The target is a RING-type domain-containing protein from sordariomyceta.

Target sequence: MSTCKICSQELIIELDPEDFNEATSSAAGGSSTSVPDDLLLTCGCHFHWQCFLDESPQIVTSLACPSCNRFVGSTSTTLEGAQQLQVLTKYHNEGGIQVDLDVLPLIKEEAYLVANPAARPARAFMTMCSEGDVGGIIELLKAIEEDEDDDEGSMSSAELLRYQDPLDGMKTGLHIAIEKSREEAVWLLLWLASSVPTAAFPAEVSQASQAMGQGRDTARGPDIRGLRDEQERTARDIAATMGNTWAGFLATGLLEV

Starting nanobody, numbered sequentially along the chain: EVQLVESGGRLVRTGGSLRLSCAASGLTDKYFVMSWFRQAPGKEREVVADIRWLSGIAWHADFVKGRFTISRDNAKNTVYLQMNSLKPEDTAVYYCARKDSFDSPRPDHWGQGTQVTVSS

Predicted complex (target, then binder):
Amino acid sequence: MSTCKICSQELIIELDPEDFNEATSSAAGGSSTSVPDDLLLTCGCHFHWQCFLDESPQIVTSLACPSCNRFVGSTSTTLEGAQQLQVLTKYHNEGGIQVDLDVLPLIKEEAYLVANPAARPARAFMTMCSEGDVGGIIELLKAIEEDEDDDEGSMSSAELLRYQDPLDGMKTGLHIAIEKSREEAVWLLLWLASSVPTAAFPAEVSQASQAMGQGRDTARGPDIRGLRDEQERTARDIAATMGNTWAGFLATGLLEV
Amino acid sequence: EVQLVESGGRLVRTGGSLRLSCAASGLTDKYFVMSWFRQAPGKEREVVADIRWLSGIAWHADFVKGRFTISRDNAKNTVYLQMNSLKPEDTAVYYCARKDSFDSPRPDHWGQGTQVTVSS
């Protein structure tokens, strides 16, 4: 029977009620209050998820198995035709089996957040922008504004809106929202963090933004349309490569400072 | 420490309805996903539904789509699973769980479960 290569224990985890008077759980006939936790790398080594994740800083650098040191990376071709690295795994957990689970983004995120814990809201923000989750963006900003005066070192709303992602080419939320064709998110980001005149927004957009309680002067800072990724591209530059998807925005100059 | 406590499981007749609740405590941030899982006797646990805590965006497994609805109340730190048109196949222990990020492949905290039994 395979065991975790880091802790040498079975590829399971015990669930609640192991935290509580576990002697009675034993007496219940050792019934299965446990679930699978079996991450399998291409080298054949097995790990608990958390044991593997704890090795993230080393793995992101080497792309090598933390136990046997074999290379476990590979390349894939994105939809745009670019090559990118991946670490494919097979993961059997309480939700079933996930074949070809690419763990490289997950361990990059973990390693980054260990070094940069204050960036945690920004990671959620970038995901929300990528997925077009405008309700989540608004709730996140409200949560940050409620806490701004209490926590030194925390990210302000203005900083969040202008966060540049070191894990993705120093792109802002606006870059990602454009890239993923998230029109509603683009409108919200322009409303909150650009100098686009209020009159330039469609009435339904400005009414929705005001009804959600987000004023334009609460998130002061540089106009996000001028921020550049590590390839020196603005969000407008990305939009210009996407055929007719952003034609209306481009024709009206909404993405230009 | 995060703690999750389910309630509301009971015996119901086929075609009936039931609402499960999950009271959460010890939450330190708001950037997580809450889930309902279930485990029938002799089967592996399976995900029933997910909800993003901040936005309320939900996902439901195909085998419950149209019958079950996950929701949450941010003010009460509570997640619900409304179960309608219950079938004997829905008999299971139902678990509340938390994932600490949107893309985590597994929950990091679990409740103790609540038994749902659907009689024919």
């Amino acid at each position: 029977m395979s065991t975790c290569k880091i802790c040498s224990q079975e590829l399971i985890i015990e669930l609640d009620p192991e935290d509580f008077n576990e002697a009675t759980s034993s007496a219940a006939g050792g019934s299965s209050t446990s679930v699978p936790d079996d991450l399998l790398l291409t080298c054949g080594c097995h790990f608990h998820w958390q044991c593997f994740l704890d090795e993230s800083p080393q793995i992101v650098t080497s792309l090598a198995c933390p136990s046997c040191n074999r290379f476990v990376g590979s390349t894939s071709t994105t939809l745009e035709g670019a090559q990118q690295l991946q670490v494919l795994t097979k993961y059997h957990n309480e939700g079933g089996i996930q074949v070809d689970l690419d763990v490289l983004p997950l361990i990059k995120e973990e390693a980054y957040l260990v070094a940069n814990p204050a960036a945690r809201p920004a990671r959620a923000f970038m995901t929300m922008c990528s997925e077009g989750d405008v309700g989540g963006i608004i709730e996140l900003l409200k949560a940050i504004e409620e806490d701004e005066d209490d926590d030194e070192g925390s990210m302000s709303s203005a900083e969040l809106l202008r966060y540049q992602d070191p894990l993705d080419g120093m792109k802002t939320g606006l870059h990602i929202a454009i890239e993923k064709s998230r029109e509603e998110a683009v409108w919200l980001l322009l409303w909150l963090a650009s100098s686009v005149p209020t009159a330039a927004f469609p009435a339904e957009v400005s009414q929705a933004s005001q009804a959600m309680g987000q004023g334009r002067d609460t998130a002061r800072g540089p106009d996000i349309r001028g921020l550049r990724d590590e390839q020196e591209r603005t969000a407008r530059d990305i939009a210009a490569t996407m055929g007719n998807t952003w034609a209306g925005f481009l024709a009206t100059g909404l993405l230009e400072v | 420490e995060v703690q999750l406590v389910e309630s509301g499981g009971r015996l119901v007749r086929t075609g009936g309805s039931l609402r499960l609740s999950c009271a959460a405590s010890g939450l330190t941030d708001k950037y997580f996903v809450m889930s309902w899982f279930r485990q029938a006797p002799g089967k592996e646990r399976e995900v029933v539904a997910d909800i993003r805590w901040l936005s309320g965006i939900a996902w439901h497994a195909d085998f419950v789509k149209g019958r079950f609805t996950i929701s949450r109340d941010n003010a009460k730190n509570t997640v619900y699973l409304q179960m309608n048109s219950l079938k004997p196949e829905d008999t299971a222990v139902y678990y509340c769980a938390r994932k600490d990020s949107f893309d985590s492949p597994r929950p990091d905290h679990w409740g103790q479960g609540t038994q749902v039994t659907v009689s024919s």

None of these binders has been made or assayed; all structures and binding effects are predictions.

Step 1 applies S55->A/R106->K to the starting design, the initial incumbent. Binder S55, in CDR2, hydrogen-bonds to target D133. Binder R106, in CDR3, forms salt bridges with target D37 and E94, hydrogen-bonds to Y91, and rests against I13 and W49. The prediction places the pair below the incumbent. No reliable binding geometry emerges. Lysine may keep the charge without reproducing arginine's hydrogen bonds, but either substitution could be responsible.

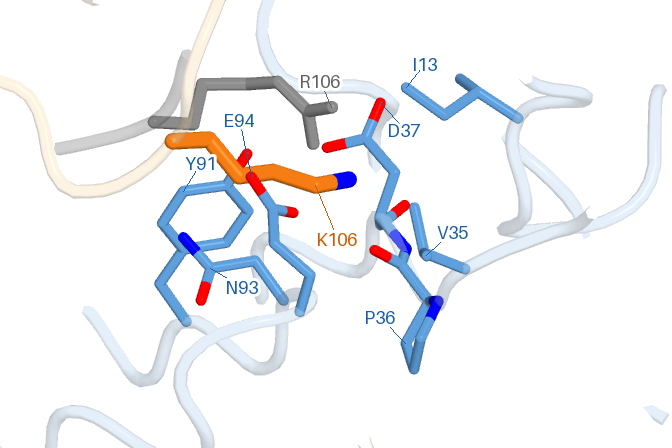
R106->K overlaid on the earlier pose near target D37, Y91 and E94, with the old side chain gray, the new one orange and target residues blue. Here and below, any dashes link polar atoms that lie close in one sampled model; some don't hold up in repeat predictions, and the text doesn't count them.

Step 2, D29->G/S55->Q, replaces a CDR1 aspartate that pairs with target R120 and the serine bonded to target D133. With both changes, predicted affinity decreases. The variant cannot be placed with confidence. Losing a charge pair and lengthening the residue at 55 are both plausible costs.

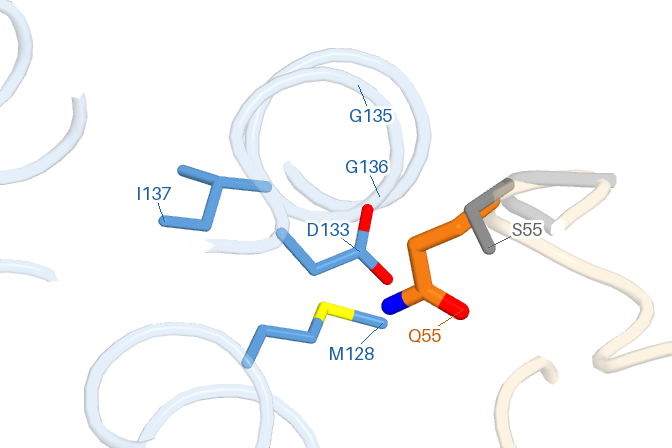
S55->Q overlaid on the earlier pose near target M128, D133 and G136.

Step 3 is D103->S, at a CDR3 aspartate that only grazes target L106. In the model it seems to favor complex formation, and the variant becomes the incumbent. Serine makes only marginal contact with target L106 and E109, so the contacts do not explain the gain. Removing a negative charge near E109 may ease repulsion.

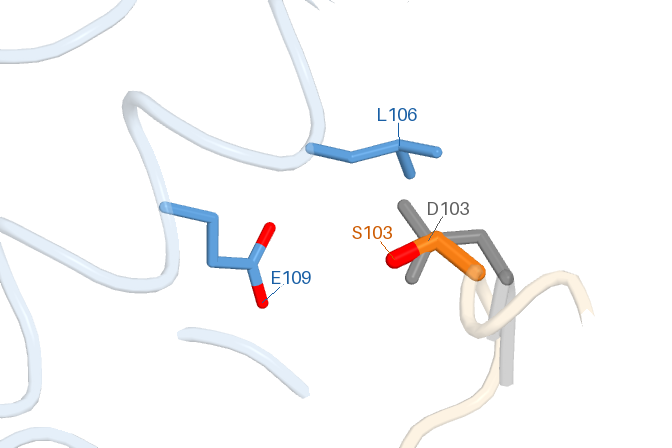
D103->S beside target L106 and E109.

Step 4 makes F102->N/R106->K in CDR3. Binder F102 lies on target helix residues A124, T127 and M128, while binder R106 engages target D37, E94, W49 and Y91. The computed result falls far below the incumbent, with no dependable pose. Asparagine probably covers the largely nonpolar helix patch poorly, though its effect cannot be separated from the lysine's.

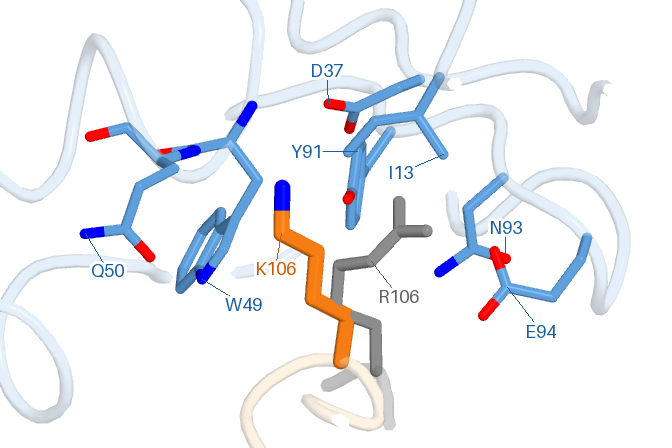
R106->K overlaid on the earlier pose among target D37, W49, Y91 and E94.

Step 5, S101->H, changes a CDR3 serine with no persistent target contact. Affinity is expected to increase, and the substitution joins D103->S in the incumbent. Histidine hydrogen-bonds to target E110 and sits against E110 and L113, apparently reaching a helix that serine is too short to engage. Elsewhere, binder R106 picks up contact with target I13, and binder R52 loses a salt bridge to target D133.

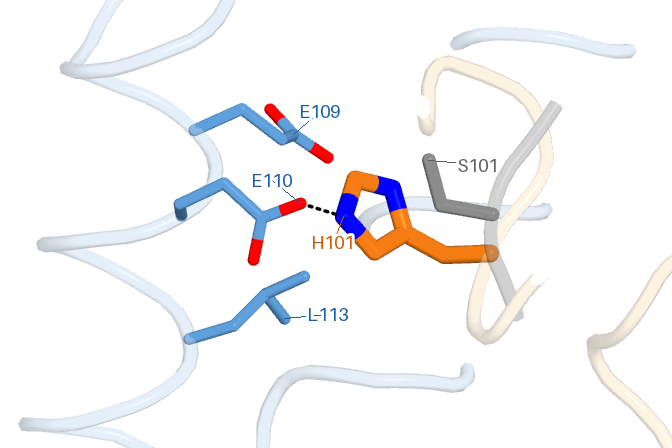
S101->H beside target E109, E110 and L113.

Step 6 is P105->I/R106->L. Binder P105, in CDR3, touches target W49 and makes a backbone hydrogen bond to N93, while binder R106 contacts target I13 and W49 and bridges to D37 and E94. Relative to the incumbent, the pair is predicted to strongly disfavor complex formation. Isoleucine meets target W49, Y91 and L106, and leucine meets W49 and N93, but the salt bridges and backbone bond disappear. Binder P107 also loses target E94, although binder R52 regains target D133. Nonpolar contact seems a poor replacement for this polar network.

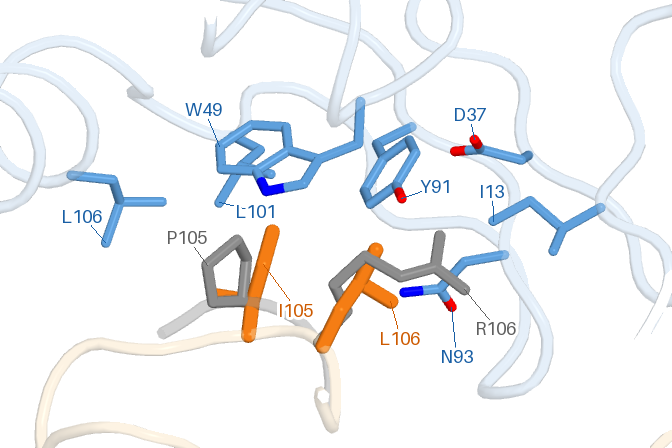
P105->I/R106->L among target D37, W49, Y91 and N93.

Step 7, S55->T, adds a methyl group to the CDR2 serine bonded to target D133. The prediction puts it about level with the incumbent, which is retained. Threonine gives up the bond and leans on target G136, while binder P105 gains contact with target L106. The bond to D133 therefore looks replaceable.

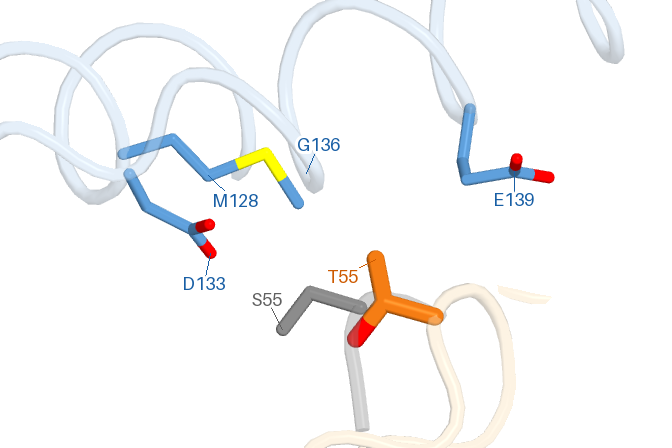
S55->T near target D133, G136 and E139.

Step 8 makes D100->W/S104->E in CDR3. Binder D100 holds target R120 through a salt bridge and a backbone hydrogen bond, and binder S104 just brushes target E110. Predicted affinity drops sharply, and the modelled complex is unreliable. Tryptophan cannot supply the charge pair, and glutamate may be repelled by E110; either could account for the loss.

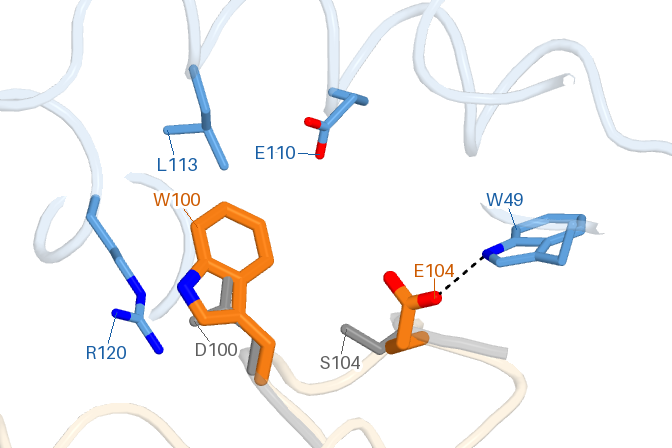
D100->W/S104->E near target W49, E110, L113 and R120.

Step 9 is L54->R, at a CDR2 leucine resting on target E139 and L140. In the model it appears to disfavor complex formation heavily, leaving no trustworthy pose. Despite the nearby acidic E139, a long, charged side chain probably suits the surface around L140 less well than leucine does.

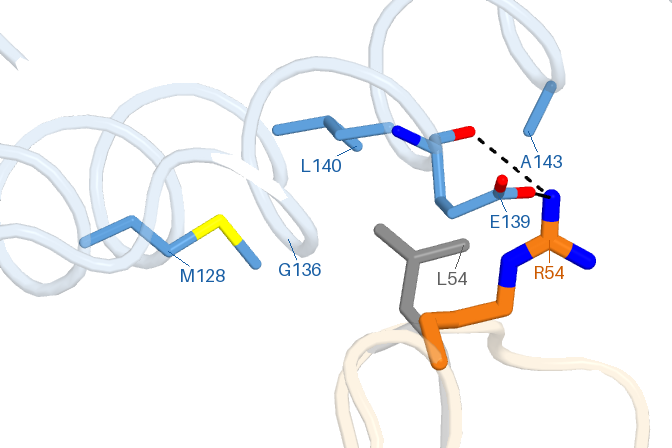
L54->R near target M128, E139 and L140.

Step 10 is Y31->A/S104->M. Binder Y31, in CDR1, lies against target R120, P121 and L140, whereas binder S104 scarcely reaches target E110. The calculation ranks the pair far below the incumbent and yields no clear placement. Removing the aromatic ring is a plausible cause, but position 104 is also enlarged, as in step 8, and may simply lack room.

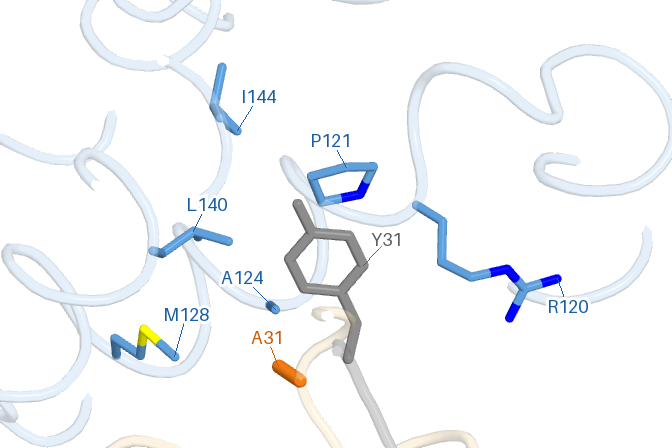
Y31->A near target R120, P121, A124 and L140.

Step 11, S55->D, puts an acid in place of the serine bonded to target D133. Predicted affinity stays roughly put, and the incumbent keeps serine. Aspartate contacts target E139 instead. Binder R52 swaps its salt bridge from target E131 to D133, binder Y31 gains a backbone bond to target R120, and binder F102 loses target T127. These shifts may offset one another.

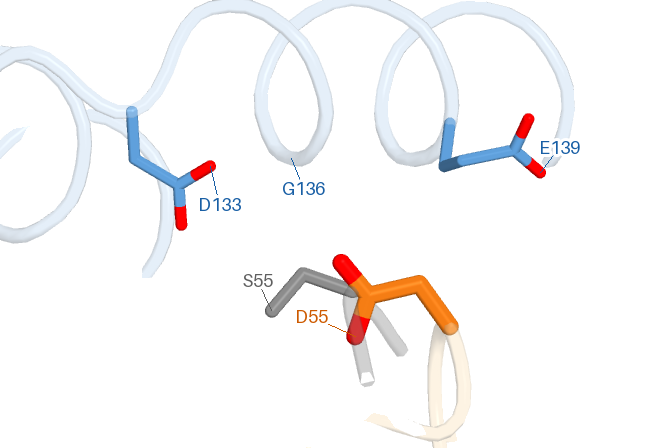
S55->D near target D133, G136 and E139.

Step 12, S55->K, puts a base in place of the same partner of target D133. It is predicted to disfavor complex formation greatly, and no credible pose is available to explain why. Since threonine and aspartate are tolerated, length may matter more here than complementing the target's acids, which would also fit the glutamine in step 2.

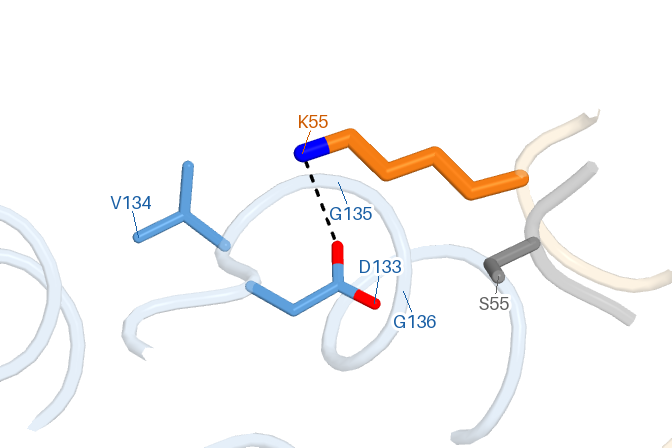
S55->K near target D133, V134, G135 and G136.

Step 13 makes F102->W/P107->A in CDR3. Binder F102 covers target A124, T127 and M128, and binder P107 touches target E94. The prediction places the pair above the incumbent, and both substitutions are carried forward. Tryptophan covers the same residues, while alanine makes a backbone hydrogen bond to E94. The larger ring may fill the patch better, and replacing proline frees a backbone NH, but neither effect is isolated.

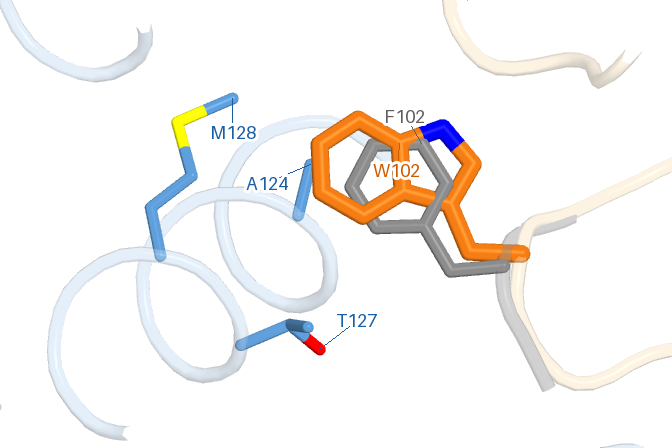
F102->W against target A124, T127 and M128.

Step 14, H101->S, reverts the CDR3 histidine that bonds to target E110 and touches L113. Affinity is expected to fall steeply, so the incumbent stands. Serine only skims target R120. Binder D100 loses its salt bridge to R120, although binder Y31 gains a backbone bond there. Binder R106 loses its bridge to target D37 and trades its hydrogen bond with Y91 for simple contact. Together with step 5, this suggests that histidine both grips the target and helps position CDR3.

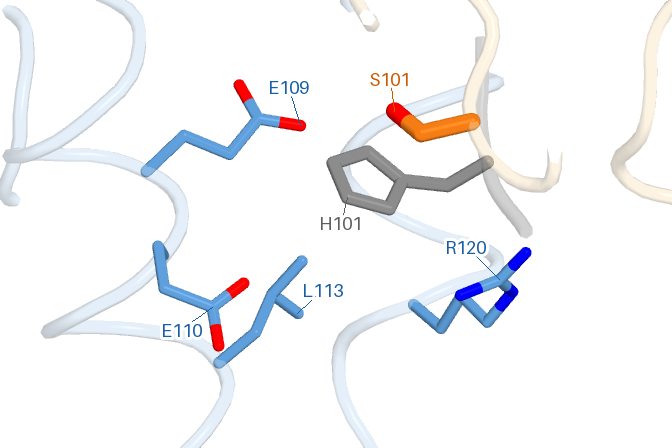
H101->S near target E110, L113 and R120.

The best design is that of step 13, which carries S101->H/F102->W/D103->S/P107->A and is predicted to bind far better than the start, with a confidently modelled interface: EVQLVESGGRLVRTGGSLRLSCAASGLTDKYFVMSWFRQAPGKEREVVADIRWLSGIAWHADFVKGRFTISRDNAKNTVYLQMNSLKPEDTAVYYCARKDHWSSPRADHWGQGTQVTVSS

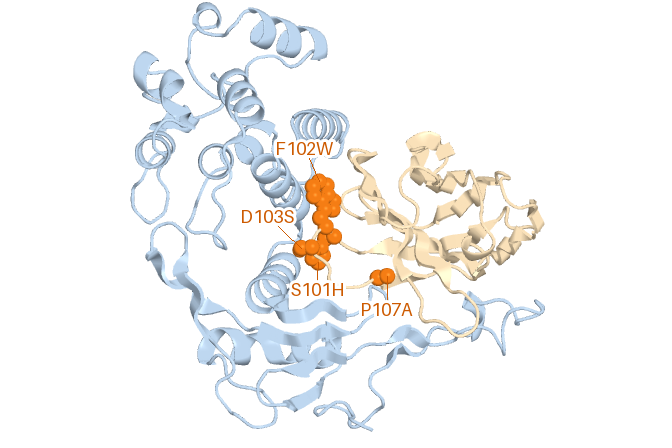
The final complex, with the target pale blue, the binder pale orange and side chains that differ from the start as orange spheres.

The predictions favor a binder whose CDR3 spans the target's helices and its acidic site at D37 and E94. That means histidine at 101 against target E110 and L113, a large aromatic at 102 on target A124, T127 and M128, and arginine at 106 pairing with the two acids. Serine is preferred to aspartate at 103. Binder D100 pairs with target R120, and the backbones of binder P105 and A107 bond to target N93 and E94. Outside CDR3, binder Y31 and L54 supply aromatic and aliphatic cover for target L140. Framework residues F37 and W110 also contact target E94, but are never varied.

The clearest things to avoid are serine at 101, arginine at 54 and lysine at 55, where short polar side chains fare about equally. On the weaker evidence of paired substitutions, the predictions also discourage replacing binder R106, removing the acids at 29 and 100 or the rings at 31 and 102, and enlarging 104.